# A nanobody against an SDR family oxidoreductase

The target is an SDR family oxidoreductase from uncultured Rubinisphaera sp.

Target sequence: GQTSFEDWQNVINVNLNSCFHVLKASLKPMQKSGGAIVFVSSVAAEIGMSNHEAIAAAKAGVVGLARSAAASYSNRNIRVNCVAPGFTVTEMTRQIWENDQSRQISESMNPLGTLGEPQYISSCISWLLNEENKWVNGQVISVDGGMSTVLPKPKARVSL

Starting nanobody, numbered sequentially along the chain: QVQLVESGGGLVQPGGSLRLSCAASGSVSGITIMGWYRQAPGEQRESVASMTSGGKAYYADSVKGRFTISRDNAKNTVALQMNSLKPEDTAVYYCHAITYEGDMYAIYWGQGTQVTVSS

The predicted pose of the binder on its target:
Amino acid sequence: GQTSFEDWQNVINVNLNSCFHVLKASLKPMQKSGGAIVFVSSVAAEIGMSNHEAIAAAKAGVVGLARSAAASYSNRNIRVNCVAPGFTVTEMTRQIWENDQSRQISESMNPLGTLGEPQYISSCISWLLNEENKWVNGQVISVDGGMSTVLPKPKARVSL
Amino acid sequence: QVQLVESGGGLVQPGGSLRLSCAASGSVSGITIMGWYRQAPGEQRESVASMTSGGKAYYADSVKGRFTISRDNAKNTVALQMNSLKPEDTAVYYCHAITYEGDMYAIYWGQGTQVTVSS
Repeated sequence: GQTSFEDWQNVINVNLNSCFHVLKASLKPMQKSGGAIVFVSSVAAEIGMSNHEAIAAAKAGVVGLARSAAASYSNRNIRVNCVAPGFTVTEMTRQIWENDQSRQISESMNPLGTLGEPQYISSCISWLLNEENKWVNGQVISVDGGMSTVLPKPKARVSL
Repeated sequence: QVQLVESGGGLVQPGGSLRLSCAASGSVSGITIMGWYRQAPGEQRESVASMTSGGKAYYADSVKGRFTISRDNAKNTVALQMNSLKPEDTAVYYCHAITYEGDMYAIYWGQGTQVTVSS
């Protein structure tokens, strides 16, 4: 809601246009031996989150790009998939997970009651890139503890 | 935009050694993992060893203690020292590199080099 037009354009450039640029650059090196690609989207593309309009649009665009690329390049033995991570403990999210209240809110929004770790995301990415899983193509896999797809009963609030 | 060239395969007797090498060229700044897979006739391609840019190595159980992976980040090369070779190690060995740029992961493959362990 409070995003300036310039801020909006920057989010689109960093999160969507860059994916297209890197995709185009990857196609020639994969021409003879094939390959596999995993784009990183976000849970913000999969379920509505307040005040995430620009990043949600960009990351949903990444999903569209991934699906179309999977169709376009399947005849070159290039697989394209996408992961959509939930909230993950990283250096870029330090301000949120270092604050006790913000951390607890993020945990309570997750059906499994926990934050993601980088290794949960990288494990899925490795699985998708692995040749043993070459039948998996054109998929969007949410790695988010169920945040985008399930709704358990609300946890009781602690009154203070 | 990563190109991979393997070298070092060949024919060796059981108990012998070989050293495979792989050089990456092109847009190499995004390489996060380099490593080796192998594929024996009639089998699926399987992971052998890999190494992160930080130097952490992973090995398949079947090669632990016999194979050593090493990586030169400045030259963007990865090598596999294969000792105590067995007939079961006979396969085409493929170099791979995993890149991360612009929120996109990609895996690139070399053309493969044949390793044959036979008496």

Every structure and binding effect described here is a computational prediction, not a measurement.

## 1. G102→D, Y105→R, I107→V and Y108→F

With G102→D, Y105→R, I107→V and Y108→F in the nanobody's CDR3 loop, predicted binding is much weaker than for the starting design. Originally, binder Y105 and I107 form backbone hydrogen bonds with target V38 and A36, pairing with a target strand, while their side chains pack against target V40 and I125, and A36 and L129, respectively. Binder Y108 rests on target S26, P29 and M30, and G102 grazes target S18, C19 and V22. The variant has no reliable pose, and adding charges beside this largely nonpolar surface is one possible cause.

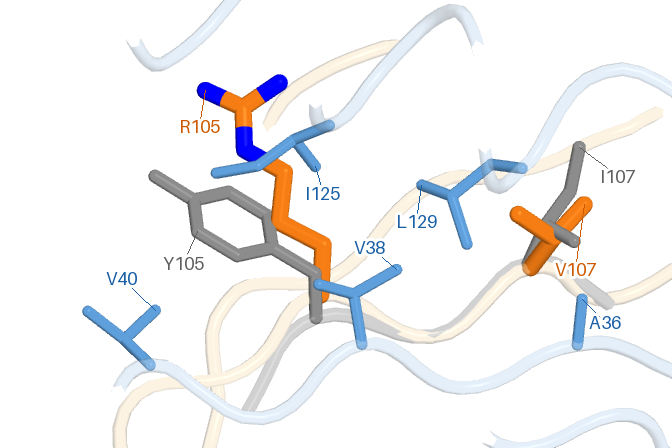
Y105→R and I107→V, laid onto the earlier pose, with target A36, V38, V40, I125 and L129 (old side chains gray, new ones orange, target residues blue). Only one of the repeated predictions is pictured each time, with dashes for its possible hydrogen bonds; the discussion ignores those that don't recur across predictions.

## 2. Y100→V, G102→N, D103→S and A106→V

The CDR3 substitutions Y100→V, G102→N, D103→S and A106→V make a far poorer predicted binder. Binder S103 keeps the backbone hydrogen bond to target V40, but cannot replace the aspartate's salt bridge with target K59. Binder V100 loses a faint contact with V40, while N102 now presses on target S18 and V22, and V106 on target S26, M30 and I37. Binder Y108 loses M30, perhaps crowded out by V106. The added packing apparently fails to offset the losses.

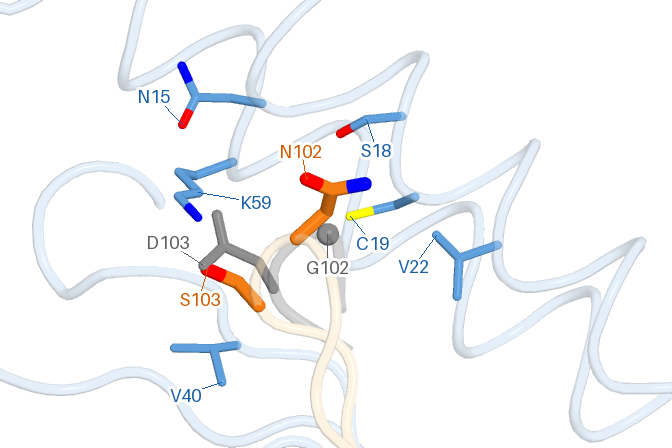
D103→S and G102→N with target N15, S18, C19, V22, V40 and K59.

## 3. Y105→G

Y105→G alone ranks far below the starting design, and no trustworthy pose emerges. Glycine could still make the backbone hydrogen bond to target V38, but it has no side chain to cover target V40 and I125, and it makes CDR3 more flexible. The strand pairing therefore seems to need side-chain support.

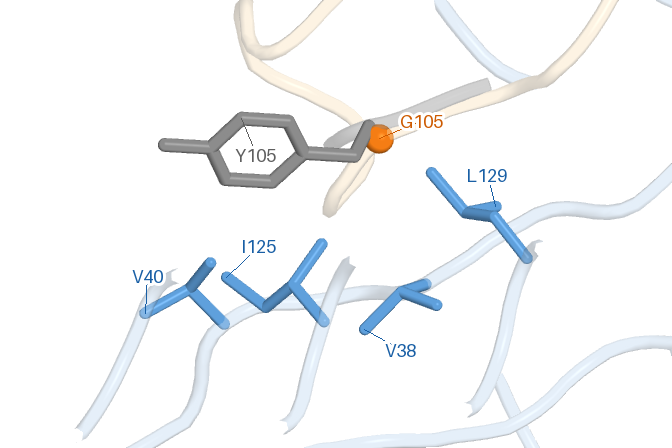
Y105→G, laid onto the earlier pose, with target V38, V40, I125 and L129.

## 4. Y105→R

With Y105→R, the modelled interaction gets much weaker, and again the nanobody cannot be placed reliably. Arginine is large, but it brings a flexible, charged chain to target V40 and I125, where a flat ring lay. Size alone appears insufficient here. This substitution could by itself account for the outcome of variant 1.

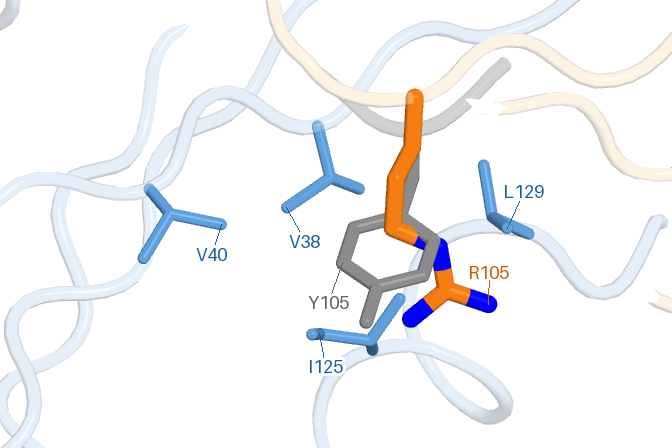
Y105→R, laid onto the earlier pose, with target V38, V40, I125 and L129.

## 5. E101→F and I107→P

The CDR3 pair E101→F and I107→P comes out far behind in the prediction. Binder E101 had packed against target V22, and I107 had paired with target A36, but the variant yields no dependable pose. Proline lacks a backbone NH and fits poorly within a paired strand, making it the likelier culprit, although it is not tested alone.

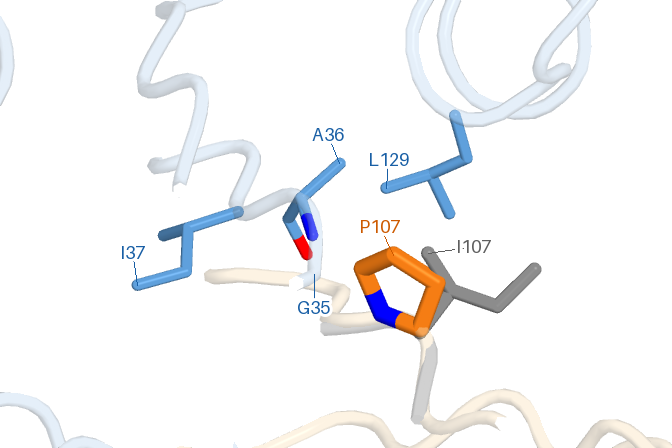
I107→P, laid onto the earlier pose, with target G35, A36, I37 and L129.

## 6. S29→D and M104→V

Combining S29→D in CDR1 with M104→V in CDR3 gives a better predicted binder, which becomes the best design so far. Binder M104 reached target V22, L23, I37 and F39. The shorter valine keeps V22 and F39, gives up the others and adds target C19. Binder framework residue Y37 also gains contact with target E131.

Valine favors an extended backbone, which may suit the paired stretch of CDR3. Binder position 29 has no lasting target contact before or after, but its contribution cannot be separated from the valine's.

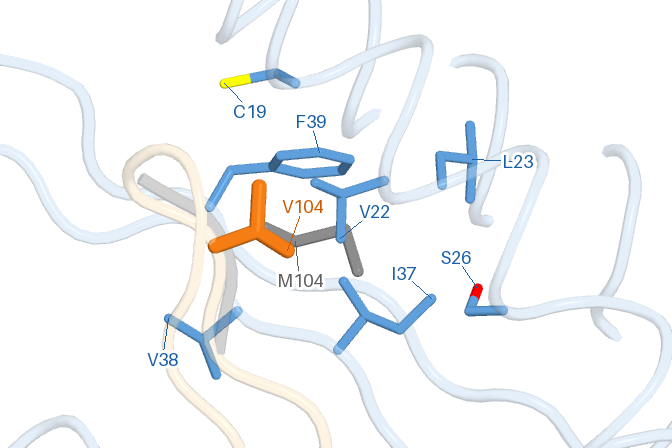
M104→V with target C19, V22, L23, S26, I37, V38 and F39.

## 7. G102→P and Y105→S

Predicted binding is much weaker with G102→P and Y105→S than in the best design so far, and the pose is unresolved. Serine is too small and polar to replace the ring against target V40 and I125. Proline may also restrict the bend of CDR3 where binder G102 brushed target S18 and C19.

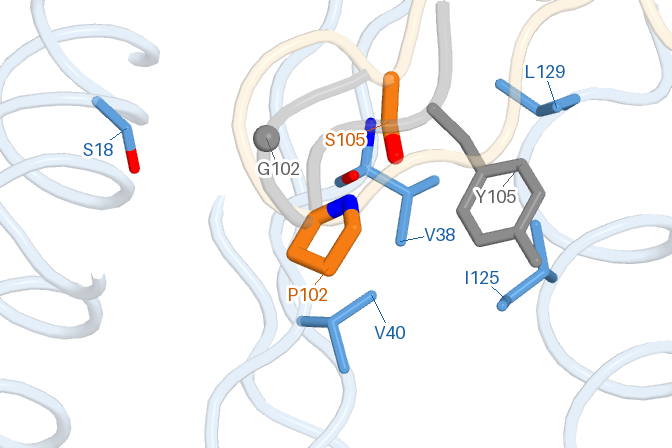
Y105→S and G102→P, laid onto the earlier pose, with target S18, V38, V40, I125 and L129.

## 8. E101→D, V104→K, I107→V and Y108→N

The variant carrying E101→D, V104→K, I107→V and Y108→N ranks far lower. It adopts a different pose, in which binder D101 hydrogen-bonds to target N15, K104 only skims target T90, V107 meets target I96, and N108 has no stable partner. A lysine is probably unwelcome among target C19, V22 and F39, and asparagine cannot match tyrosine's coverage of target P29 and M30. Either could help dislodge CDR3.

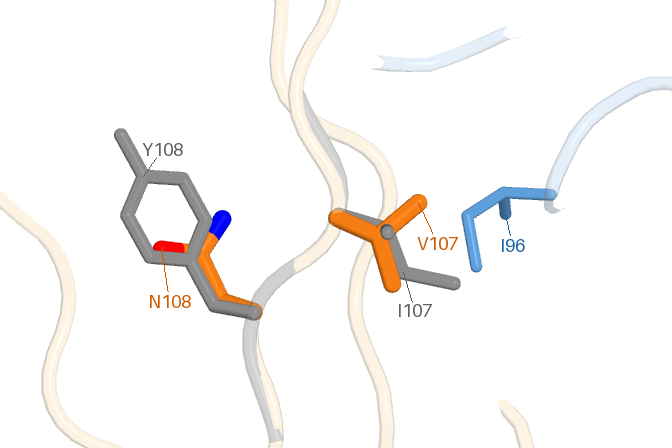
I107→V and Y108→N, with the old binder laid onto the new pose, beside target I96.

## 9. E101→Y, Y105→L, I107→L and Y108→A

Together, E101→Y, Y105→L, I107→L and Y108→A make the modelled interaction much weaker. The pose shifts: binder L105 hydrogen-bonds to target K59 and lies against target P85 and T88, while L107 takes over target V40 and I125. Binder Y101 and A108 make no sustained contact. Removing both original tyrosines may release the loop from its position, but the individual effects are unknown.

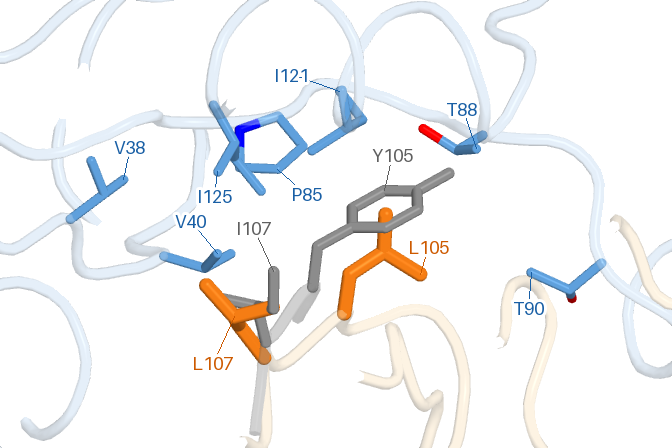
Y105→L and I107→L, with the old binder laid onto the new pose, and target V38, V40, P85, T88, T90, I121 and I125.

## 10. I98→L

I98→L, near the start of CDR3, gives a poorer predicted binder. The isoleucine packs against target L129, whereas leucine hardly reaches it. The two are equally large and similarly hydrophobic, so shape is the likely explanation: isoleucine branches closer to the backbone, which seems to put its bulk where L129 can meet it.

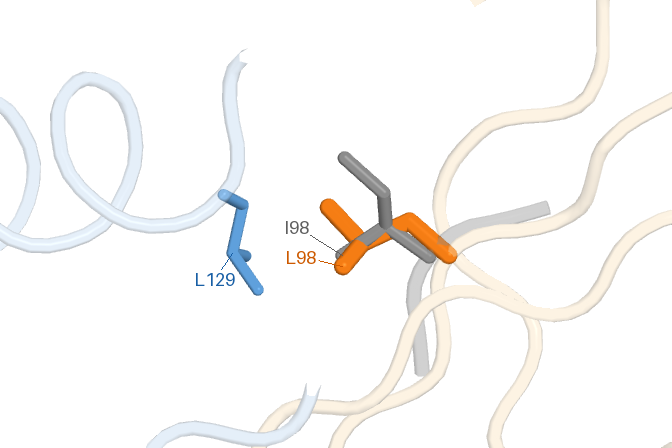
I98→L with target L129.

## 11. Y108→V

Y108→V falls far behind in the prediction. The tyrosine at this end of CDR3 spreads over the helical target residues S26, P29 and M30, while valine holds no lasting contact. Aromatic rings pack well against proline and methionine, and a short hydrophobic side chain apparently lacks the reach to do the same here.

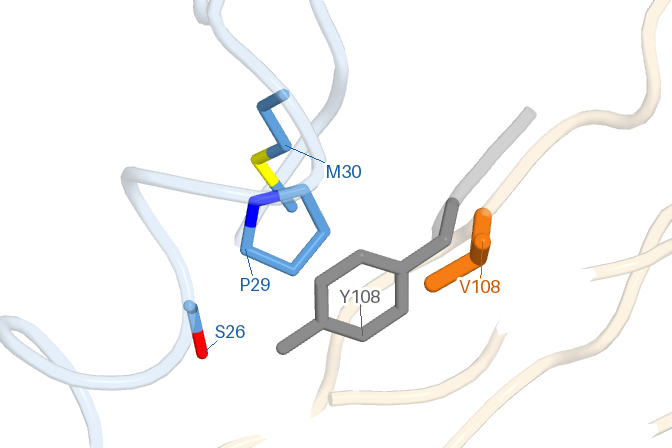
Y108→V with target S26, P29 and M30.

## 12. I98→L, E101→F, D103→E and Y105→M

With I98→L, E101→F, D103→E and Y105→M, the design ranks much lower and has no credible pose. The substitutions alter the binder's partners for target L129, V22, K59 and the V40/I125 patch at once. Glutamate retains the charge at binder position 103 but is longer, and methionine is nonpolar but has no ring. I98→L is already unfavorable alone, and the others' shares cannot be assigned.

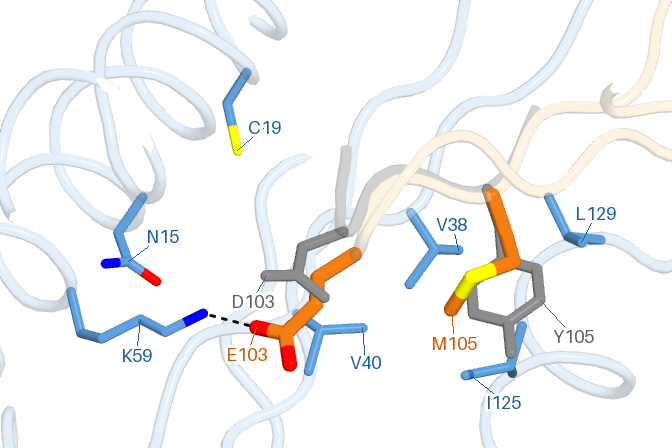
Y105→M and D103→E with target N15, C19, V38, V40, K59, I125 and L129.

## 13. Y108→S

Predicted binding is again much weaker with Y108→S. Like valine, serine loses the contacts with target S26, P29 and M30. Keeping a hydroxyl group does not compensate, which suggests that the tyrosine contributes mainly through its broad ring.

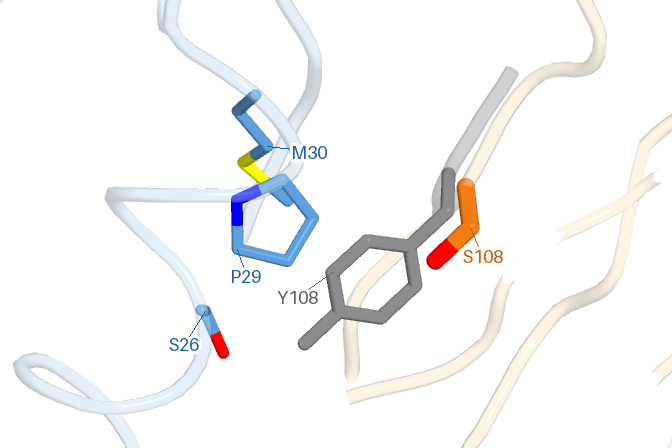
Y108→S with target S26, P29 and M30.

## 14. I107→L

I107→L makes the modelled interaction stronger, and this variant becomes the best design so far. Leucine keeps the backbone hydrogen bond with target A36 and packs against A36 and L129, just as isoleucine did. The contacts therefore do not explain the gain, though a subtly better fit is plausible. The same swap is unfavorable at binder position 98, and here it is favorable despite belonging to the low-ranking variant 9.

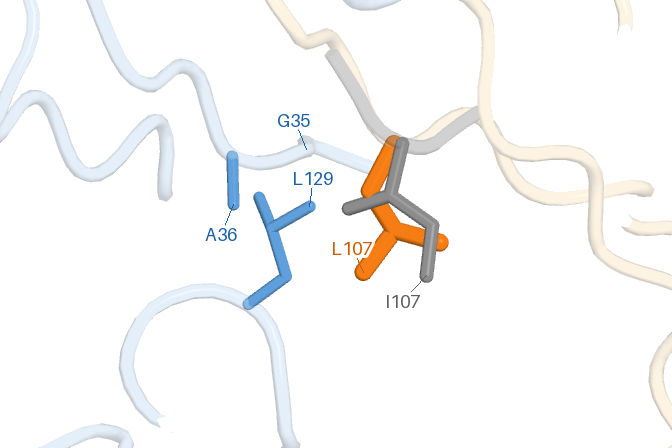
I107→L with target G35, A36 and L129.

## 15. E101→R, G102→D, L107→Y and Y108→I

The combination of E101→R, G102→D, L107→Y and Y108→I is a much poorer predicted binder. Binder R101 still meets target V22, D102 packs against target S18 and V22, and Y107 retains the contacts with target A36 and L129. Binder D103 and W109 even gain packing on target V40 and S33, respectively. However, binder I108 only grazes target P29 and M30. That loss fits the single substitutions at 108, although the charge changes may also matter.

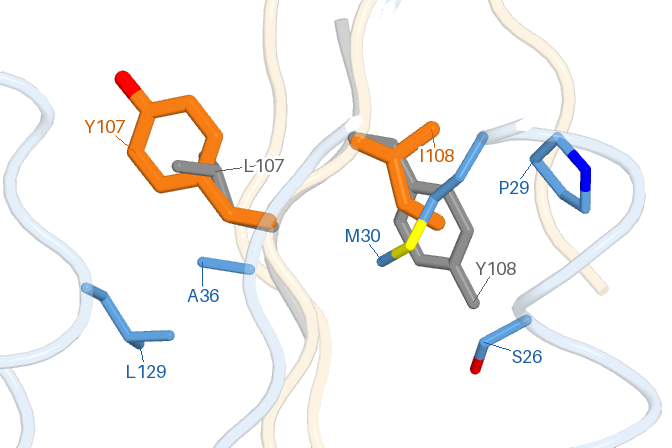
L107→Y and Y108→I with target S26, P29, M30, A36 and L129.

## 16. G30→S

G30→S in the binder's CDR1 leaves predicted binding essentially unchanged and is not carried forward. Neither glycine nor serine makes a stable target contact, consistent with a position that tolerates a small added side chain.

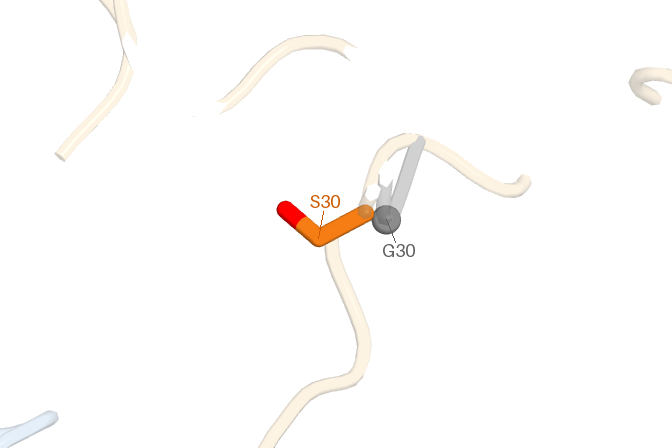
G30→S, with no target residue close enough to be drawn.

## 17. V28→T, T32→I, I33→E and Y100→Q

With V28→T, T32→I and I33→E in CDR1 and Y100→Q in CDR3, the variant comes out ahead in the prediction and becomes the best design so far. None of these positions has a persistent target contact before or after, though binder D103 gains packing against target V40. The substitutions may influence how CDR3 sits, but the contacts offer little explanation, and no single one can be credited.

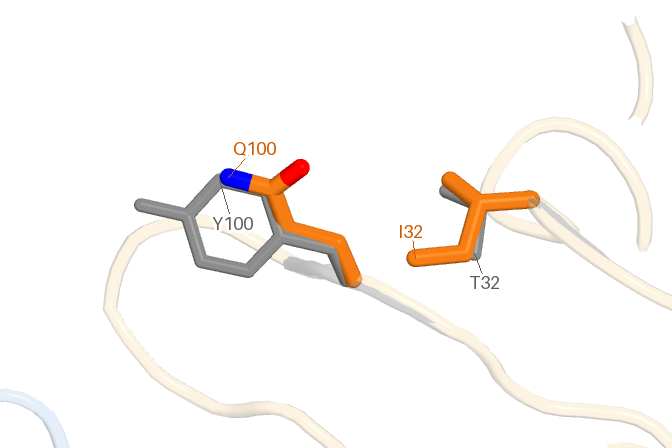
Y100→Q and T32→I, with no target residue close enough to be drawn.

## 18. D103→M, V104→P, Y105→F and Y108→R

D103→M, V104→P, Y105→F and Y108→R together rank far lower, with no well-defined pose. Methionine cannot form the salt bridge to target K59, proline may distort the paired strand, and arginine replaces the ring over target P29 and M30. Amid these changes, the variant cannot show whether phenylalanine would serve against target V40 and I125.

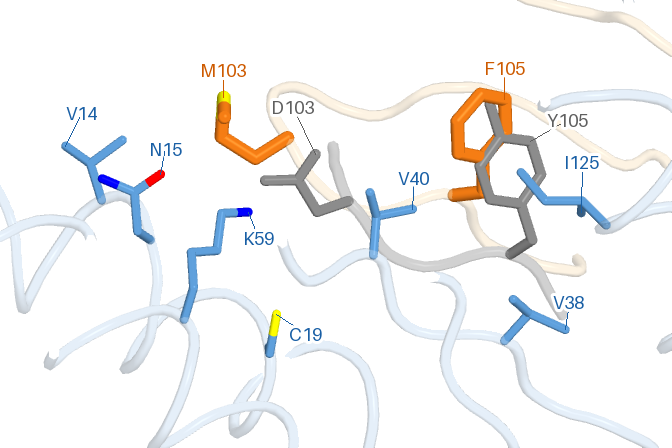
Y105→F and D103→M with target V14, N15, C19, V38, V40, K59 and I125.

## The resulting design

The best design overall is variant 17, which carries V28→T, S29→D, T32→I, I33→E, Y100→Q, M104→V and I107→L. It is a far better predicted binder than the starting nanobody, and its interface is modelled with confidence.

Final sequence: QVQLVESGGGLVQPGGSLRLSCAASGSTDGIIEMGWYRQAPGEQRESVASMTSGGKAYYADSVKGRFTISRDNAKNTVALQMNSLKPEDTAVYYCHAITQEGDVYALYWGQGTQVTVSS

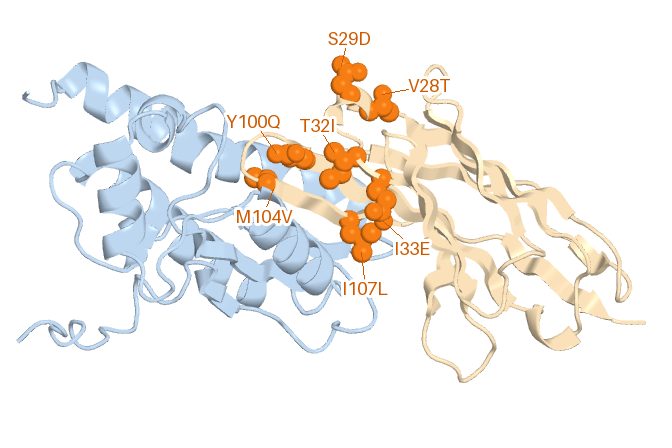
The final complex, with the target pale blue, the binder pale orange and side chains that differ from the start as orange spheres.

## What this target wants from a binder

The predictions favor an extended CDR3 whose positions 103, 105 and 107 pair, backbone to backbone, with target V40, V38 and A36. The clearest side-chain preferences are binder Y105, against target V40 and I125, and binder Y108, against target S26, P29 and M30.

Around these, the predictions favor nonpolar residues of particular shapes: isoleucine at 98 and leucine at 107, both against target L129. Valine at 104 fits target C19, V22 and F39, and aspartate at 103 supplies the salt bridge to target K59, though neither is tested alone. At the edges, binder E101 meets target V22, and the framework contributes Y37, R45 and W109 against target E131, Q1 against target A25, and a hydrogen bond from G110 to target S33.

The predictions argue against shrinking either tyrosine, putting arginine at 105 or using leucine at 98. On weaker evidence from combined substitutions, they also disfavor prolines in or beside the paired strand, lysine at 104 and loss of the negative charge at 103. The CDR1 positions tried and position 100 appear to leave more room for variation.